The target was a DUF2577 domain-containing protein from Bacillota.

Target sequence: MLSSNQLLQTVKMAAIEAVEATKPCAVVYGKVKTKSPLTINVDQKLNLTSTFLVVTDSAKDNINAGDTVAMIRIQGGQQYLVLDKVVPL

Starting antibody Fv, with heavy (H:) and light (L:) chains each numbered sequentially and target residues left unprefixed: VH: QVQLVQSGAEVKKPGASVKVSCKASGYTFTDFFINWVRQAPGQGLEWMGWIDPDNGDTNYAQKVQGRVTMTADTSTSTAYMDLRSLRSDDTAVYYCARQFIADLDDDEYGKDVWGQGTTVTVSS VL: DIVMTQTPLSLSVTPGQPASISCKSSQSLKDSLGNILLYWYLQKPGQPPQLLIYEASKRFSGVPDRFSGSGSGTDFTLKISRVEAEDVGIYYCMQHLQDPRTFGQGTKVEIK

The predicted pose of the binder on its target:
């Protein structure tokens, strides 16, 4: 039998998982693996290939293999907008 | 020297499975995707999928989705392609190929590298 | 899937004469960075394919300058300015814009 706190945590986890399944719009970071063909790794498990990627005009000439890029995941997760490389301060 | 060496020819009956190996040498195995491409006798080239040896991520052609598993063993620098539920139309030469990358300042990255091919014959 | 259509499917050429192979894609092969992800391969008898041209027009290292590629939209051409005996085999175009990666049907080049 679950305690009231355990039941609440179970319901919260189910709700979070339901929202994440819709692939909401979010800022995500990726690492550029290659430029030709363009491939960006996300979360060290997902490789985004060129059909998933749109690059801003300003970022086209700024990104290189090895760079970390900031991206917007479009609702549904079928497209990622690459904004630009990011660097630590 | 960068090379890919594949396992030897296989003769199988319909419904069996085949596992083809692709041993890499002369480069950093985890830096490149391995693609699998097959060619039926007298036919053109058909892409089957790729594997990223760095993280195990894969993408398979729809035609073989559900019957193929691609894996990589980083300790032996070897990629594997396991095709199940074989049919006679799976008779082909199977190639592994290292992903060509056009960013060419490094000799390691600008090479076109294919295995020698593995003939798989599926017959009753 | 992107369909790649090659013409002709067979070509018989007198040594020293030019050859031209057409490849048409069902959609543009230009990615968001401006790369044109069209590749030409030659498969000699009994060998794996070997790369000749990448990104539509760039000659791979060690490929003779008699090979040239052109095109930028959906219409691509491989030209051999003077066909030699060593050029016999099957030529394939291939797109790498998206998965599944797809090949043309192949063009068999023979010497008369």
């Amino acid at each position: 039998m679950l305690s009231s706190n355990q039941l609440l945590q179970t319901v919260k986890m189910a709700a979070i998982e339901a929202v994440e399944a819709t692939k909401p719009c979010a800022v995500v970071y990726g690492k550029v693996k290659t430029k030709s063909p363009l491939t960006i790794n996300v979360d060290q498990k997902l490789n985004l290939t060129s059909t998933f990627l749109v690059v801003t005009d300003s970022a086209k000439d700024n990104i290189n293999a090895g760079d970390t890029v900031a991206m917007i995941r479009i609702q549904g997760g079928q497209q990622y907008l690459v904004l630009d490389k990011v660097v630590p301060l | 020297q960068v090379q890919l060496v594949q396992s030897g020819a296989e003769v199988k009956k319909p419904g069996a499975s085949v596992k083809v190996s692709c041993k890499a040498s002369g480069y950093t195995f985890t830096d490149f995707f391995i693609n699998w491409v097959r060619q039926a006798p007298g036919q053109g080239l058909e892409w089957m999928g790729w594997i990223d040896p760095d993280n195990g991520d894969t993408n398979y052609a729809q035609k073989v989705q559900g019957r193929v598993t691609m894996t990589a063993d980083t300790s032996t620098s070897t990629a594997y392609m396991d095709l199940r539920s074989l049919r006679s139309d799976d008779t082909a030469v199977y190639y592994c190929a290292r992903q060509f990358i056009a960013d060419l300042d490094d000799d390691e990255y600008g090479k076109d590298v294919w295995g020698q091919g593995t003939t798989v014959t599926v017959s009753s | 899937d992107i369909v790649m259509t090659q013409t002709p499917l067979s070509l018989s050429v007198t040594p020293g004469q030019p050859a031209s192979i057409s490849c048409k894609s069902s959609q543009s092969l230009k990615d968001s960075l401006g790369n044109i992800l069209l590749y030409w391969y030659l498969q000699k008898p009994g060998q794996p394919p070997q790369l000749l041209i990448y990104e539509a027009s760039k000659r791979f290292s060690g490929v003779p300058d008699r090979f040239s590629g052109s095109g930028s939209g959906t219409d691509f051409t491989l030209k051999i300015s003077r066909v030699e005996a060593e050029d016999v085999g099957i030529y394939y175009c291939m797109q790498h814009l998206q998965d599944p990666r797809t090949f043309g049907q192949g063009t068999k080049v023979e010497i008369k």

All structures and effects described here were computed, with designs judged at the predicted interface, and none was measured.

## Design 1

H:I101->T + L:D99->L, in CDR-H3 and CDR-L3, gave a predicted gain and became the running best. The smaller threonine still packed against T34, while the leucine lost the aspartate's faint contact with T49. Nearby, H:D103 newly rested against T34 and K35 and hydrogen-bonded to the K35 backbone, although L:L97 lost its backbone bond to S50. A better-seated CDR-H3 may explain the gain, but neither mutation was tested alone.

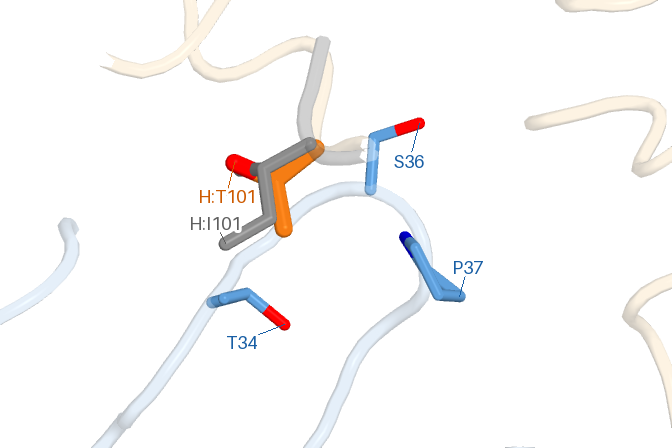
H:I101->T beside T34, S36 and P37, with the old side chain gray, the new one orange and target residues blue. The close-ups each come from a single predicted structure, whose polar contacts are dashed; some don't hold up in repeat predictions, and the text doesn't count them.

## Design 2

H:D52->Y + H:D103->W, in CDR-H2 and CDR-H3, brought a large predicted loss, with no reliable binding pose. H:D52 had formed a salt bridge with K33 and a hydrogen bond with N47, and H:D103 had bonded to the backbone of K35 and S36. Bulky, neutral rings probably could not replace these compact carboxylates.

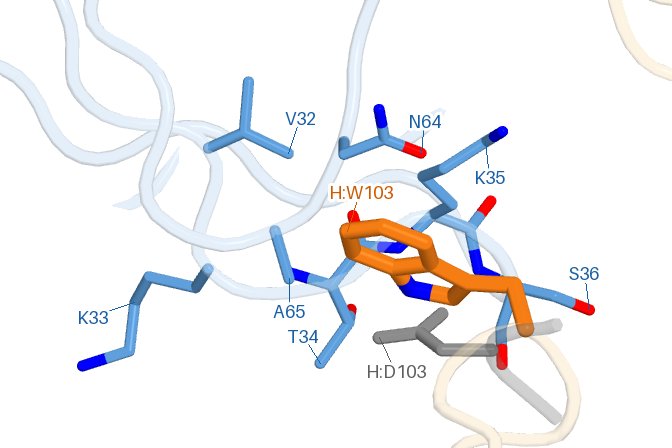
H:D103->W laid onto the earlier pose, near target residues V32 to S36.

## Design 3

With H:D54->E + L:L97->F came a predicted gain, and both were carried forward. In CDR-H2, the longer glutamate preserved the salt bridge to K33. In CDR-L3, phenylalanine packed against the helical residues S50 and T51, which leucine had only grazed. The broader ring plausibly covered this surface better, though the glutamate may also have contributed.

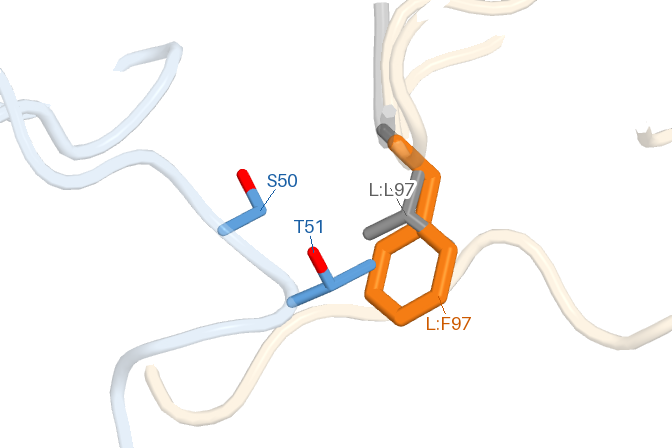
L:L97->F beside S50 and T51.

## Design 4

H:F33->I + H:F100->H produced a large predicted loss and could not be placed with confidence. The H:F33 ring in CDR-H1 had lain against K33, T39 and N47, a flat contact that branched isoleucine would probably reproduce poorly. H:F100 in CDR-H3 had only brushed S36 and P37.

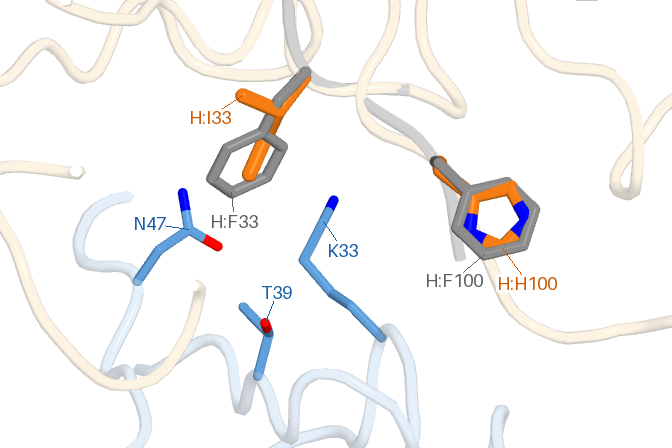
H:F33->I + H:F100->H laid onto the earlier pose, with K33, T39 and N47.

## Design 5

H:F100->H + H:Y109->E, both in CDR-H3, resulted in a large predicted loss. Histidine skimmed S36 and P37 as phenylalanine had, and neither residue at H:109 held a steady target contact. The contacts did not explain the drop, though one of the aromatic rings may have supported the loop's shape.

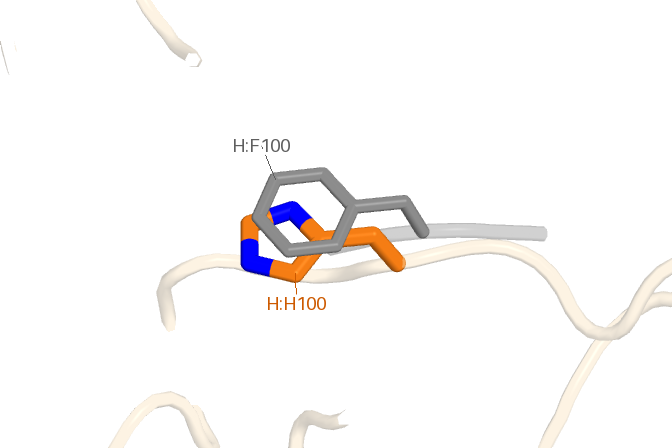
H:F100->H, with no target residue close enough to draw.

## Design 6

After H:T101->Y + L:L33->W, the predicted loss was large and the pose uncertain. H:T101 had packed on T34, and L:L33 in CDR-L1 had nestled among K35, L38, V55 and K60. Both replacements were much bigger, so crowding at either site was a plausible cause.

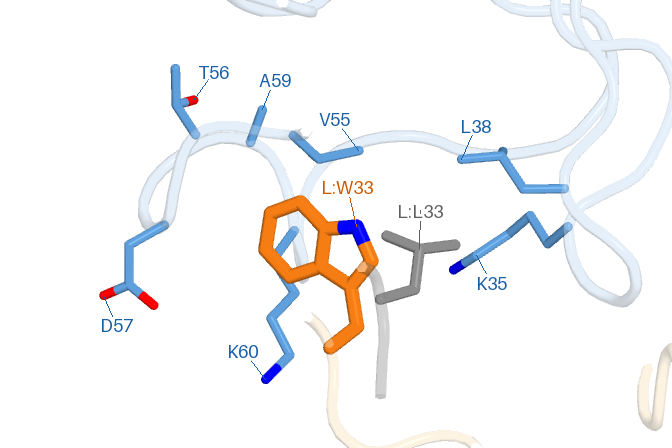
L:L33->W laid onto the earlier pose, with nearby target residues including K35, L38, V55 and K60.

## Design 7

H:F32->H + H:G110->S, in CDR-H1 and CDR-H3, left the prediction essentially unchanged and were not kept. Neither position steadily touched the target before or after, which probably explained the tolerance. Elsewhere, L:L33 lost its packing on K35 at no evident cost.

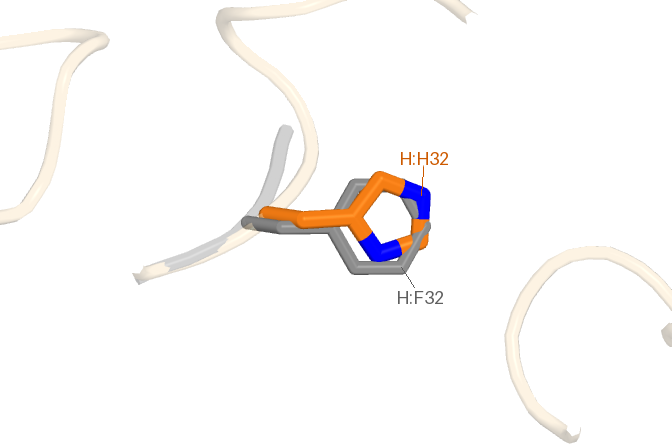
H:F32->H, with no target residue near enough to show.

## Design 8

L:L37->G + L:H96->N led to a large predicted loss, without a dependable pose. The original residues, from CDR-L1 and CDR-L3, had both packed against P37. A proline ring offers mainly nonpolar surface, and shrinking both partners together probably left it poorly covered.

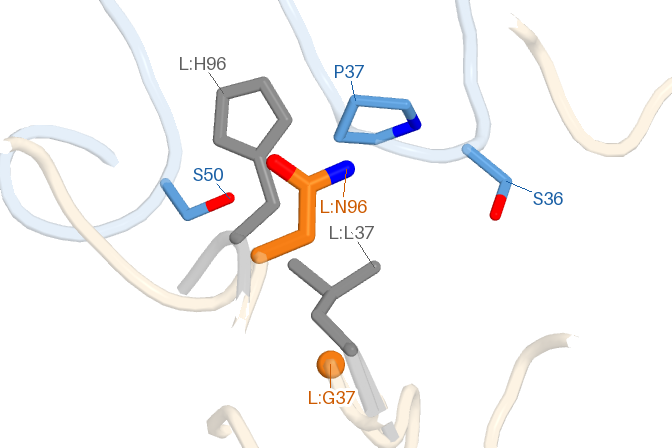
L:H96->N + L:L37->G laid onto the earlier pose, with S36, P37 and S50.

## Design 9

For H:Q99->M + L:L99->F, a large loss was predicted and no convincing pose emerged. These CDR-H3 and CDR-L3 positions had made only glancing contacts, with P37 and T49 respectively. Such slight contacts did not account for the result, and the added hydrophobicity brought no evident benefit.

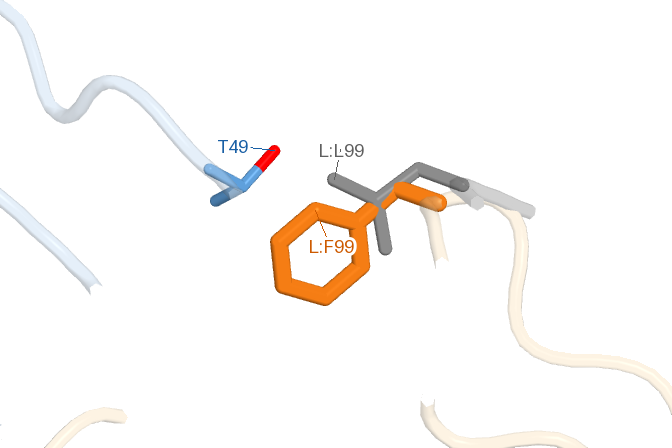
L:L99->F laid onto the earlier pose, beside T49.

## Design 10

H:D52->T + L:D31->N + L:S32->D + L:L37->F caused a large predicted loss and left the pose unresolved. Threonine removed the charge that had paired with K33. In CDR-L1, L:S32 had fitted against V54 and V55 and bonded to the V55 backbone, a snug site that might resist a charged group. L:L37 had packed on P37, while L:D31 had lightly touched L38 and S50. No single mutation could be blamed.

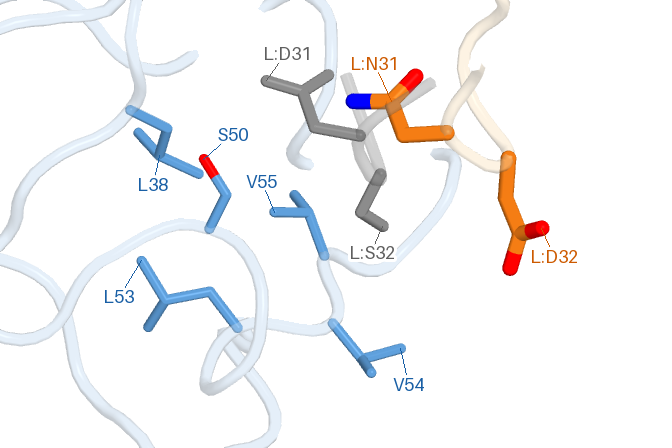
L:S32->D + L:D31->N laid onto the earlier pose, with L38, S50, L53, V54 and V55.

## Design 11

L:L33->I + L:L99->D also yielded a large predicted loss and no trustworthy pose. Isoleucine matches leucine in size but branches closer to the backbone, which may have spoiled the fit among K35, L38, V55 and K60. The second mutation restored the starting aspartate near T49, so it could also have undone part of the gain in design 1.

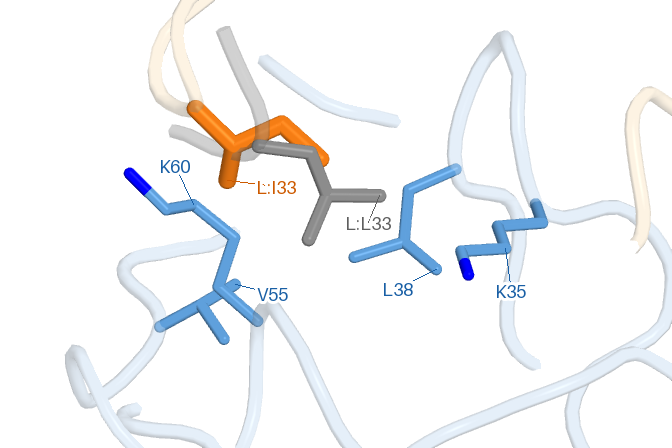
L:L33->I with K35, L38, V55 and K60.

## Design 12

H:L104->S + H:Y109->E + H:G110->S + L:R101->L achieved a predicted gain and became the running best. None of these CDR-H3 and CDR-L3 positions made steady target contact, before or after, so the contacts offered no explanation. Loop shape or a more negative charge near a lysine-rich surface might have mattered. The tolerance of H:Y109->E here shifted suspicion for design 5 toward H:F100->H.

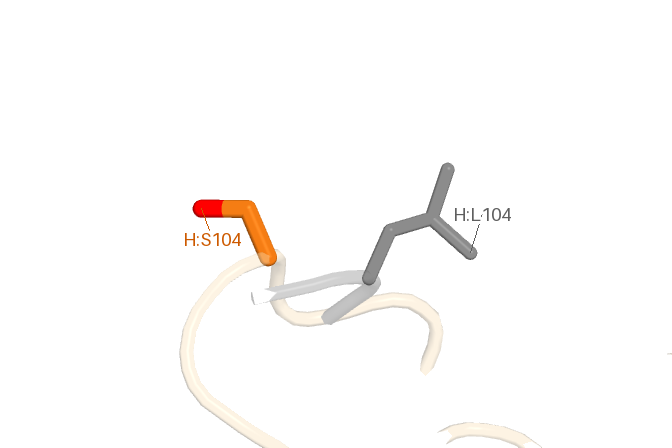
H:L104->S, with no target residue within drawing range.

## Design 13

H:D57->N + L:L37->N delivered a predicted gain, and both joined the running best. In CDR-H2, H:N57 still packed on K45 and bonded to N47, but its backbone partner switched from N47 to K45. Unlike aspartate, an amide can donate a hydrogen bond to a backbone carbonyl. L:N37 traded packing on P37 for a hydrogen bond to S50.

The surrounding network shifted too. H:E54 added a salt bridge to K31, H:N59 bonded to N47, and the L:F97 backbone bonded to that of S50. These contacts apparently outweighed the hydrogen bonds lost from H:D52 to N47, H:N55 to Q44 and L:N35 to K35.

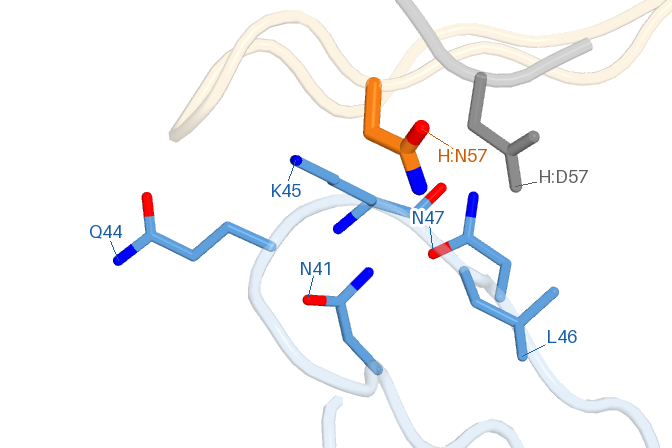
H:D57->N with N41, Q44, K45, L46 and N47.

## Design 14

H:E54->D + H:N57->D, restoring the starting residues in CDR-H2, gave a predicted loss and were dropped. The shorter H:D54 reached K33 but no longer K31, and H:D57 gave up the bond to the K45 backbone. The older bonds from H:D52 and H:N55 returned, while H:N59 lost its bond to N47, and L:N37 and L:F97 lost theirs to S50. This suggested that the glutamate and asparagine, as a pair, supported contacts across both chains.

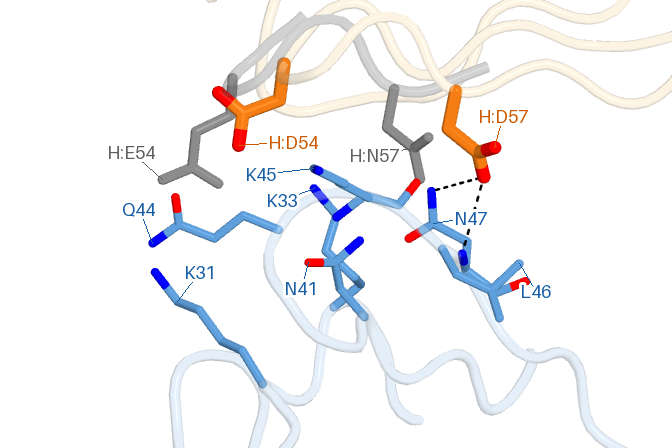
H:N57->D + H:E54->D with target residues including K31, K33, K45 and N47.

## Design 15

H:F33->L + H:T101->A + H:D103->L + L:L99->R incurred a large predicted loss, with no credible pose. The mutations removed the ring against K33, T39 and N47, trimmed the side chain on T34, and took away the carboxylate by the K35 and S36 backbone. They also put a long, charged side chain where leucine now packed on T49. Any of these could have contributed.

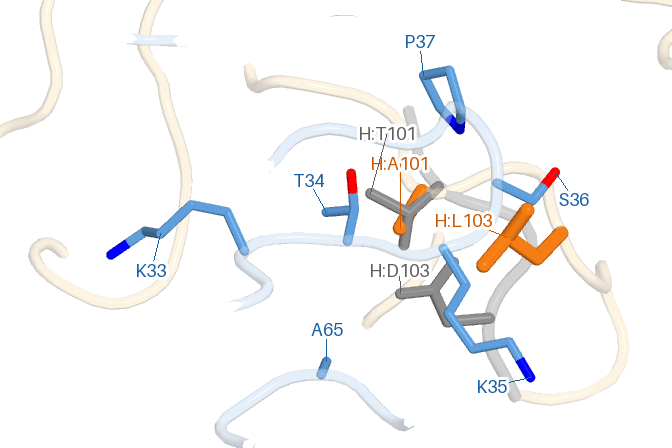
H:D103->L + H:T101->A laid onto the earlier pose, with K33 to P37 and A65.

## Design 16

L:D31->N + L:Q98->H made no appreciable predicted difference, so the running best stood. In CDR-L1, asparagine turned a marginal contact with S50 into packing and a hydrogen bond. In CDR-L3, histidine kept glutamine's packing on T51 but lost its hydrogen bond. H:T101 also gained a bond to the S36 backbone, and these changes may have roughly cancelled.

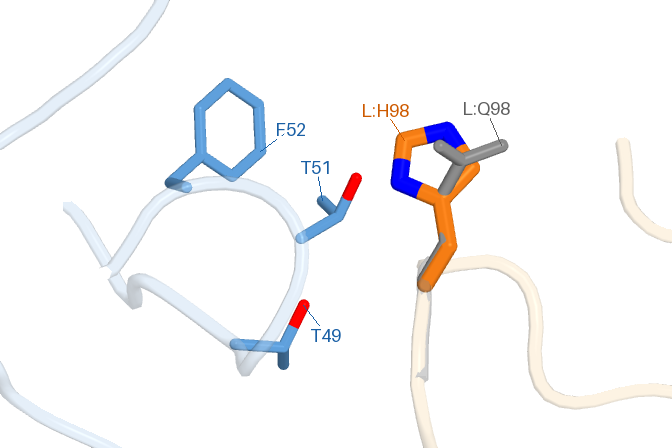
L:Q98->H beside T49, T51 and F52.

## What the predictions favored

The best overall was design 13, which combined the mutations of designs 1, 3, 12 and 13. It showed a large predicted gain over the start and a confidently modelled interface.

Final sequence: VH: QVQLVQSGAEVKKPGASVKVSCKASGYTFTDFFINWVRQAPGQGLEWMGWIDPENGNTNYAQKVQGRVTMTADTSTSTAYMDLRSLRSDDTAVYYCARQFTADSDDDEESKDVWGQGTTVTVSS VL: DIVMTQTPLSLSVTPGQPASISCKSSQSLKDSLGNINLYWYLQKPGQPPQLLIYEASKRFSGVPDRFSGSGSGTDFTLKISRVEAEDVGIYYCMQHFQLPLTFGQGTKVEIK

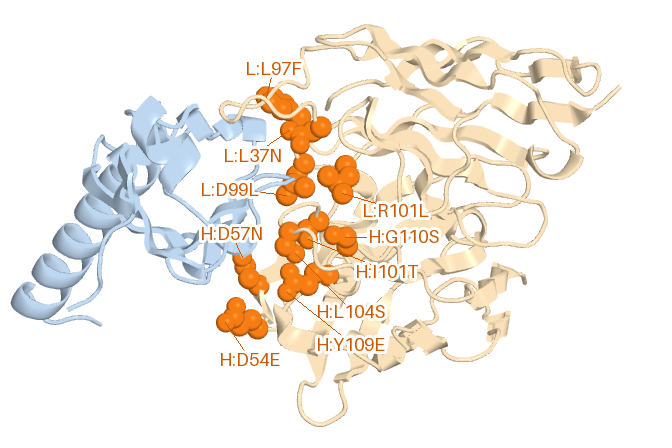
The final complex, with the target pale blue, the binder pale orange and side chains that differ from the start as orange spheres.

Along the target's strands, the predictions favored acidic residues facing lysines: H:D52 for K33, and the longer H:E54 for both K31 and K33. They also favored an aromatic ring at H:33 and amides at H:57 and H:59 for the K45 backbone and N47.

Around T34 to P37, they favored compact polar residues at H:101 and H:103, with the H:A102 backbone and L:E55 bonding to S36 and L:H96 covering P37. Near V55, a small L:S32 and a leucine at L:33 fitted well. The T49 to T51 stretch suited packing from L:F97 and L:L99 and hydrogen bonds from L:N37 and L:Q98.

The predictions argued against removing the carboxylates at H:52 and H:103, replacing the phenylalanines at H:33 and H:100, adding bulk at H:101, reshaping L:L33, or shrinking both partners of P37 at once. Because every mutation was tested alongside others, these preferences were firmer for the combinations than for any single position.